User: One lysine on this Bacteroidales sortase is gripped by all three CDR loops of a nanobody. How does that interface work?

Target: MKIYHGSTEIIHTPTILETQRFLDFGKGFYTTTNYEQAQRWALIKQKRIGTNAEAIVNVYNFDEKMLESDIFRVKLYKYTDEAWLDFIVTNRRTIAPHDFDIVMGAVANDTLYQTLTLYETGILTKQETIVRLKAHILFDQLSFHTAEVLKHVKFEDSVNLVL

Starting nanobody: EVQLLESGGGLVQPGGSLRLSCAASGRTDNTDAMGWFRQAPGKGREFVATISLDNGKTYYGDSVKGRFTISRDNSKNTAYLQMNSLRAEDTAVYYCAAELGSYHVSRRESNMYYWGQGTQVTVSS

Predicted structure:
């Protein structure tokens, strides 16, 4: 399967950045199967740095059979349900990583961050939070959390969006 | 919230059979898989079987493959475990478990979100 990563750099060999903070699925290399989402991320990152930065979509191949294999610990969240919500909140609050090599599911954007904060502070119940999250269009991400699994994420190409 | 209620455990002789049931109640619309795990005294939980509630795909632990059959009745939100050719090593507490919102049926304890209270199965002559 083809997966994409929006950046300001060509990334031949993905790594897990130690500077990553309280991400929805924890520290990892985050990708999407949605090329347009990767484009938006690349442009957002370019804008943050300045007009002289590049906006690049990195293209990788990954064997989707690894998602069904017992070789790696895999969790594929289909919905933004109570299981997904508990996982997101735990990963945003804890330093200790979860034990999965691969996670797939919806990732909260800046708009949904406020809803998650209301839940974490006790203002919203779990069910009220889930109802509000369902009102938003979310995009699934495929995240890789160990160096071993990243060996299976093979660089194919890169696309420079600015020229 | 989902509640899981196991039934059908008991005492049986080696070579005998039992059928376990796990009834799911509550909000079951996002429950995509049900399965069974077992725990013998002094041991960790062992994977027994899982079934997808969407497509009926099944997985079995190596120690029970060919002897145990997992099935489902979606109209009753119930999973069944038919246990045949029972052995002394099958003695354990059997736990029903449910996985929420998953594209693939998992064989791992860590992927299960809801758990039943367990039912005792004892295989003794």
């Amino acid at each position: 399967m083809k997966i994409y990563h929006g950046s300001t750099e060509i990334i031949h060999t993905p790594t897990i950045l130690e500077t990553q903070r309280f991400l929805d699925f924890g520290k990892g290399f985050y990708t999407t199967t949605n090329y347009e989402q990767a484009q938006r991320w690349a442009l957002i990152k370019q804008k943050r740095i300045g007009t002289n930065a590049e906006a690049i979509v990195n293209v990788y191949n990954f064997d989707e059979k690894m998602l069904e294999s017992d070789i790696f610990r895999v969790k594929l969240y289909k919905y933004t349900d109570e299981a997904w919500l508990d996982f997101i909140v735990t990963n945003r609050r804890t330093i200790a990583p979860h034990d999965f090599d691969i996670v797939m599911g919806a990732v909260a954007n800046d708009t949904l961050y406020q809803t998650l904060t209301l839940y974490e502070t006790g203002i919203l119940t779990k069910q009220e939070t889930i109802v509000r999250l369902k009102a938003h269009i979310l995009f699934d991400q495929l995240s890789f959390h160990t160096a071993e699994v990243l060996k299976h994420v093979k660089f194919e190409d890169s696309v420079n969006l600015v020229l | 919230e989902v509640q899981l209620l196991e039934s059908g455990g008991g005492l049986v002789q080696p070579g005998g059979s039992l059928r376990l049931s796990c009834a799911a109640s509550g909000r079951t619309d996002n429950t995509d898989a049900m399965g069974w795990f077992r725990q013998a005294p002094g041991k960790g939980r062992e994977f027994v079987a899982t079934i997808s509630l969407d497509n009926g795909k099944t997985y079995y632990g190596d120690s029970v493959k060919g002897r145990f059959t997992i099935s489902r009745d979606n109209s009753k939100n119930t999973a069944y475990l038919q246990m045949n050719s029972l052995r002394a090593e099958d003695t354990a507490v059997y736990y029903c478990a449910a996985e929420l919102g998953s594209y693939h049926v998992s064989r791992r304890e860590s992927n299960m979100y809801y758990w039943g209270q367990g039912t005792q199965v004892t295989v003794s002559s």

Advisor: That lysine, target K78, forms salt bridges with binder D32 and D54, a backbone hydrogen bond with G101, and a packing contact with Y103. CDR3 supplies most of the remaining interface. Numbering runs sequentially along each chain, without an antibody scheme. All structures and binding outcomes here are computed predictions, not measurements.

User: What does the first step, Y103W in CDR3, do?

Advisor: It scores far below the start and is dropped. The tyrosine lies against target L76 and K78, whereas the variant has no reliable docked position, so contacts cannot explain the loss.

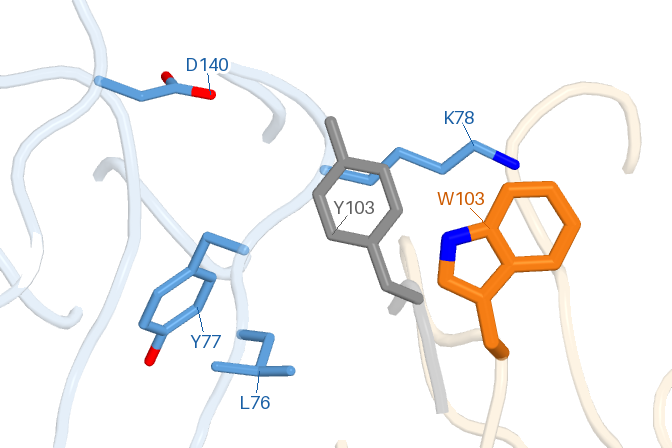
Y103W overlaid on the earlier pose near target L76 and K78, with the old side chain gray, the new orange and target residues blue. Throughout, dashed lines are the polar contacts of just the one model drawn; the text goes by what most predictions agree on, which may be fewer bonds.

User: And N111A, also in CDR3?

Advisor: This is a better predicted binder and becomes the best design so far. Alanine gives up a hydrogen bond to the target V74 backbone but still touches target F100. Elsewhere, binder S102 and S110 gain hydrogen bonds to the target's L76 backbone and D99, and Y103 reaches target M104. The smaller side chain may let the loop settle closer.

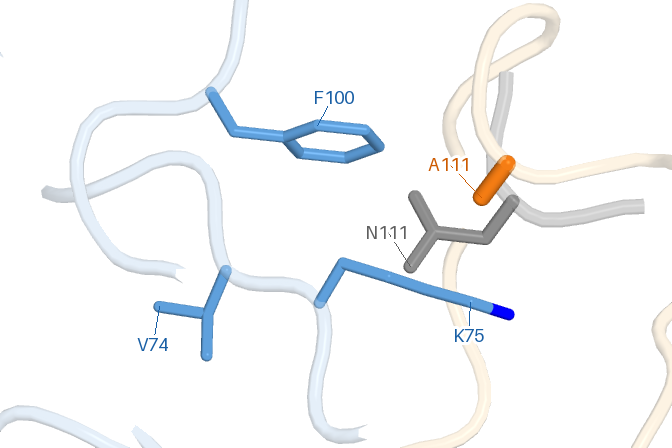
N111A beside target V74, K75 and F100.

User: What about D32G/Y103A/R108G/S110V?

Advisor: It scores far below the N111A design and cannot be placed with confidence. It strips side chains that form a salt bridge to target K78, cover L76 and R73, and hydrogen-bond to D99. Any of those losses could matter.

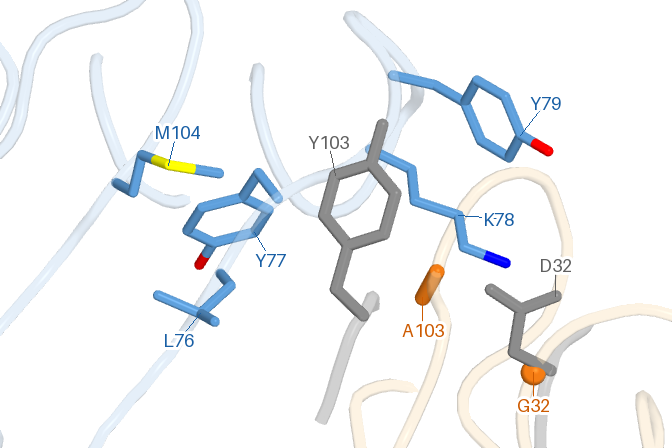
Y103A and D32G on the earlier pose, near target L76, K78 and M104.

User: How does N30R in CDR1 fare?

Advisor: It is a much poorer predicted binder. The asparagine rests on target Y79 and hydrogen-bonds to D81 and E82. Arginine might seem suited to those acids, but no dependable pose emerges, perhaps because it is too long.

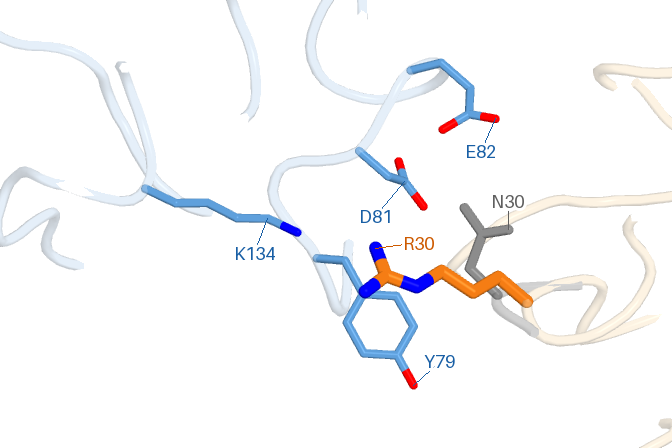
N30R near target Y79, D81 and E82.

User: What comes of R27S/Y103W/H104I/S106G?

Advisor: It scores above the best design so far, and all four changes join N111A. S27 removes a positive charge near target K134. W103 keeps the backbone hydrogen bond to target L76 and the packing on L76 and K78, while I104 touches target E68 as well as L76. Position 106 has no lasting contact either way. A few contacts go, including binder D54's salt bridge and N30's bond to target D81.

Less repulsion and better nonpolar packing may outweigh that, but no single change can take the credit. Y103W alone scores poorly, so its effect appears to depend on the surrounding sequence.

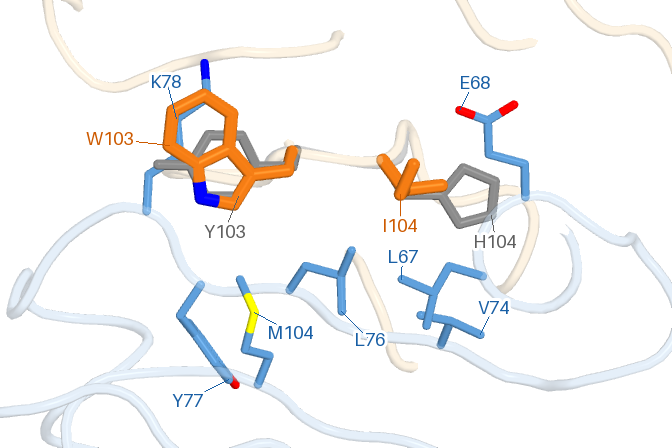
Y103W and H104I beside target E68, L76 and K78.

User: And G101S in CDR3?

Advisor: That makes a poorer predicted binder, so glycine stays. Serine keeps the backbone bond to target K78, touches Y79 and hydrogen-bonds to D81, but binder L100 loses its contact with that aspartate. The new side chain may compete with its neighbor.

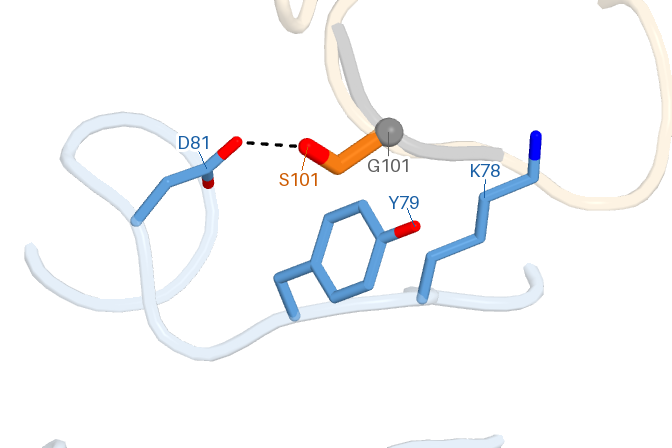
G101S beside target K78, Y79 and D81.

User: How about N30R/D32P/S102D/Y114G?

Advisor: The variant scores far below the best design so far, with no trustworthy pose. The original residues engage target Y79, K78, the L76 backbone and E82, respectively. N30R is already costly alone, and removing a salt bridge probably adds to the damage.

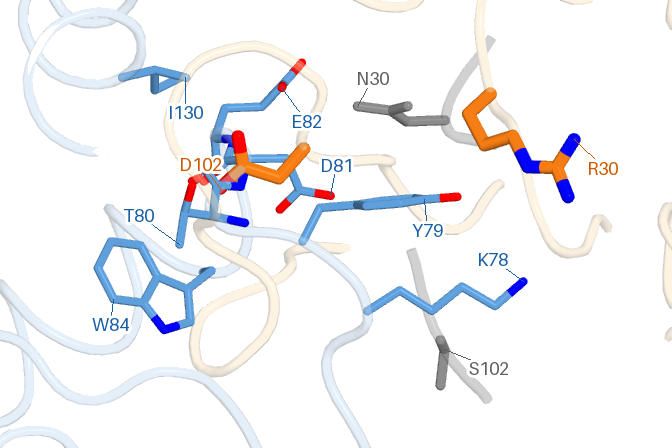
S102D and N30R on the earlier pose, near target K78, Y79 and D81.

User: What does G101A do?

Advisor: It scores below the glycine version. The backbone bond survives and the methyl group meets target K78 and Y79, but binder D32 and N30 lose their packing on those same residues. Binder L100 also loses its backbone hydrogen bond to target K75, though A111 gains one. Even a methyl seems to shift the neighbors.

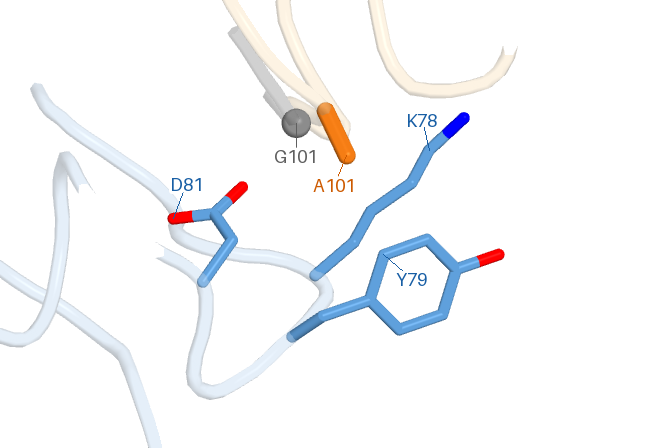
G101A beside target K78, Y79 and D81.

User: And L100W/W103L/I104Y/Y114R?

Advisor: This is a far poorer predicted binder whose placement is uncertain. Binder L100 and Y114 normally sit around target E82, while W103 and I104 cover target L76. Reshaping both patches at once may spoil the fit.

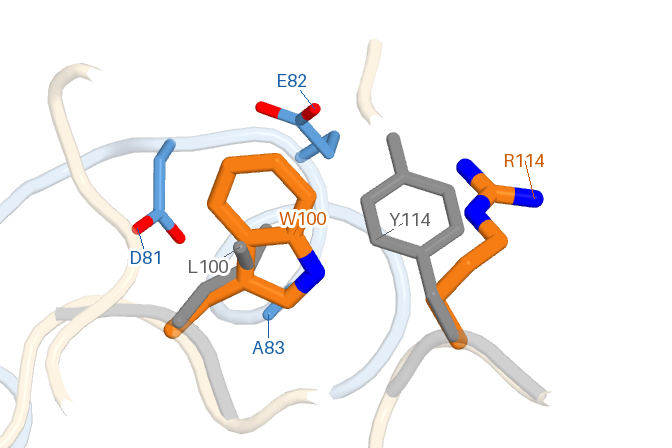
L100W and Y114R on the earlier pose, near target D81, E82 and A83.

User: What happens with R108F in CDR3?

Advisor: It scores above the best design so far and is carried forward. Arginine makes a salt bridge and a hydrogen bond with target D70, but lies against the positively charged target R73. Phenylalanine gives up D70, stays against R73 and adds target F100, while binder S102 now touches target K75. A neutral ring plausibly suits a surface made of an arginine and another aromatic ring.

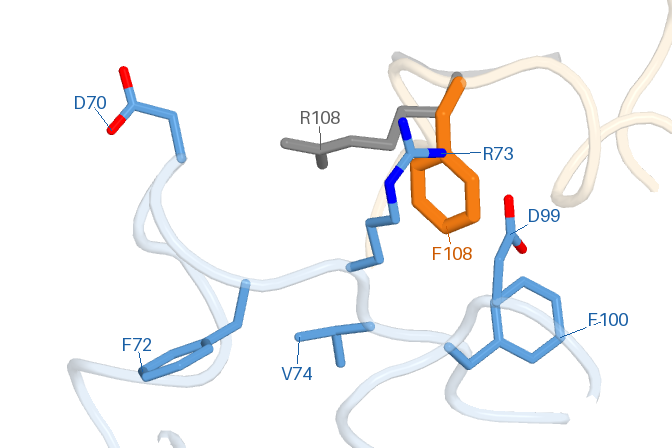
R108F among target D70, R73 and F100.

User: And S102R in the same loop?

Advisor: The result is a much poorer predicted binder, without a convincing pose. Serine sits against target K75, so arginine would probably bring both bulk and like charge up to that lysine.

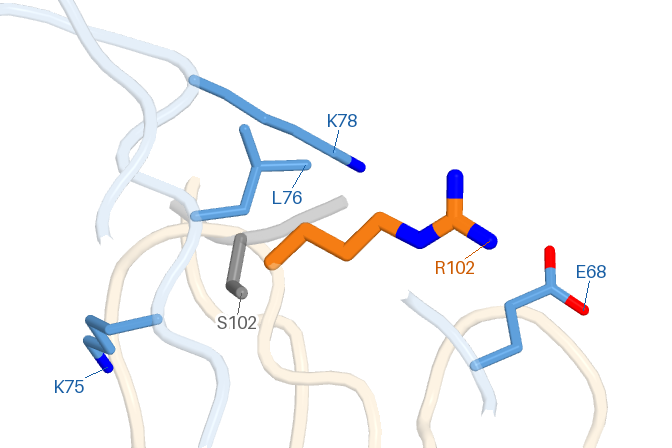
S102R near target K75, L76 and K78.

User: How does E99R/L100I/R107S/F108L do?

Advisor: It scores far below the R108F design, and no reliable complex is predicted. Binder E99 pairs with target K75, making the charge reversal a likely culprit. However, the packing side chains at 100 and 108 change too, as does the marginally engaged R107, so the cause is not isolated.

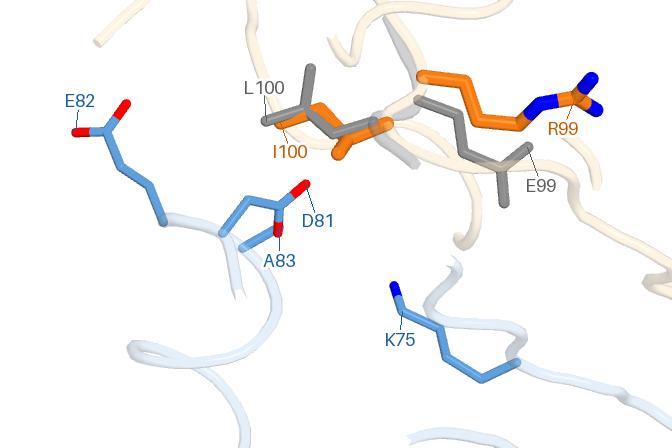
L100I and E99R near target K75, E82 and A83.

User: What about N30G/W103E/F108A/Y113W?

Advisor: It is a far poorer predicted binder with no settled pose. Side chains that cover target Y79, L76, K78 and F100 are replaced. Tryptophan also lacks the hydroxyl with which binder Y113 can hydrogen-bond to target D86 and K126.

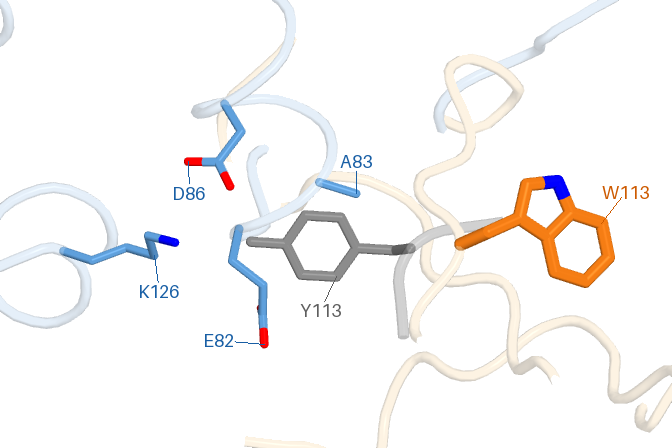
Y113W on the earlier pose, near target E82, D86 and K126.

User: And D54E/I104V/F108W/A111F?

Advisor: This step scores far below the best design so far and leaves the docking unresolved. Binder D54 has no steady contact by now, but I104 and F108 both provide packing. A111 only grazes target K75 and F100, and a ring there may crowd the loop.

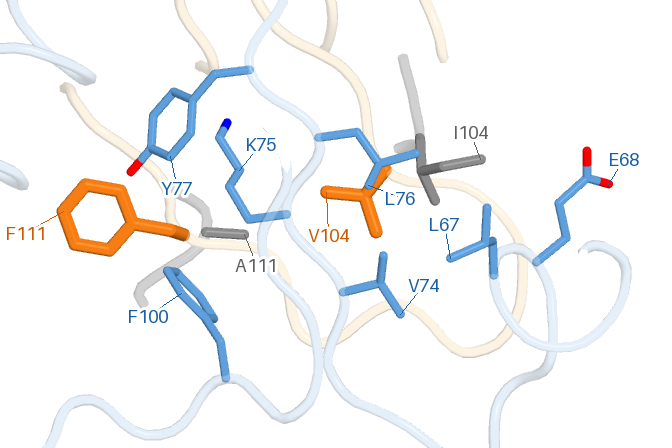
I104V and A111F on the earlier pose, near target E68, L76 and F100.

User: What does G101Y give?

Advisor: A much poorer predicted binder. Tyrosine keeps the backbone bond and spreads over target K78, Y79 and D81. Meanwhile, binder N30 loses target Y79, and binder L100 loses target K75 and E82. As with serine and alanine, new contacts appear to come at the neighbors' expense.

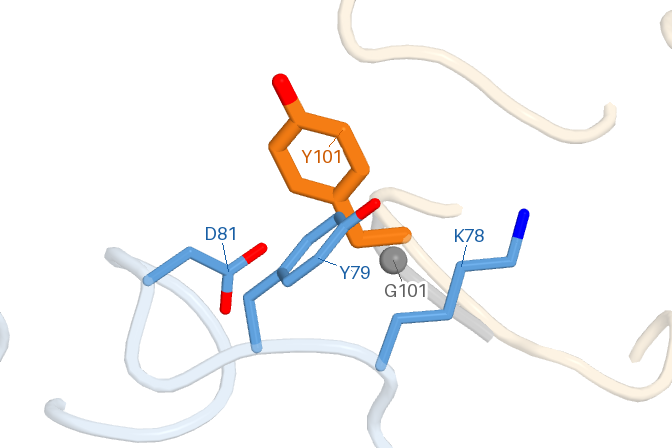
G101Y beside target K78, Y79 and D81.

User: How about D54W/G101F/S102F/A111V?

Advisor: It scores far below the best design so far, with no credible pose. All four side chains grow, including those at 101 and 102, which meet target K78 and K75. Crowding is a reasonable guess, given the single changes at those positions.

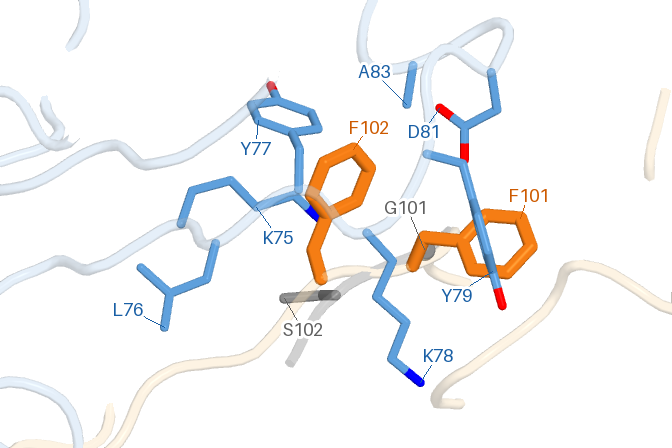
G101F and S102F on the earlier pose, near target K75, K78 and Y79.

User: Which design is best overall?

Advisor: The one carrying R27S/Y103W/H104I/S106G/R108F/N111A. It is a far better predicted binder than the start, with a confidently modelled interface.

Final nanobody: EVQLLESGGGLVQPGGSLRLSCAASGSTDNTDAMGWFRQAPGKGREFVATISLDNGKTYYGDSVKGRFTISRDNSKNTAYLQMNSLRAEDTAVYYCAAELGSWIVGRFESAMYYWGQGTQVTVSS

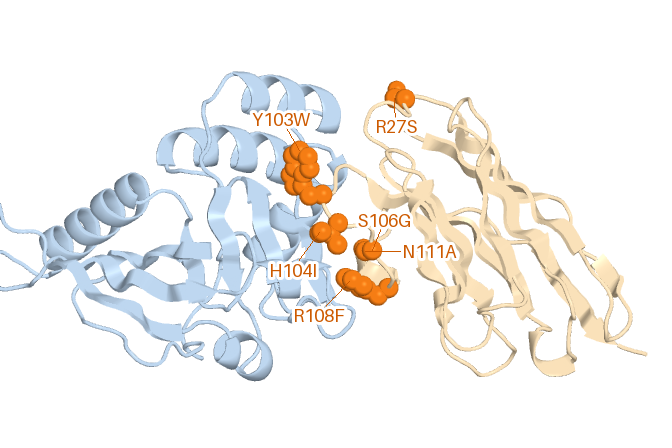
The final complex, with the target pale blue, the binder pale orange and side chains that differ from the start as orange spheres.

User: So what does this target want from a binder?

Advisor: The predictions favor a CDR3 whose backbone, at 101 and 103, pairs with target K78 and L76, while acidic binder residues at 32 and 99 meet target K78 and K75. They favor nonpolar packing around that core: L100 against target D81 to A83, W103 and I104 over target L76, and F108 against target R73 and F100. The best design also keeps N30 on target Y79, Y113 bonded to target D86 and K126, and Y114 bonded to target E82.

Small residues score best at several binder positions: glycine at 101, serine at 102 and alanine at 111. The predictions disfavor every side chain tried at 101, arginine at 30 or 102 and, less certainly, positive charge near the target's basic residues in general. An added contact is not expected to help if it displaces those of its neighbors.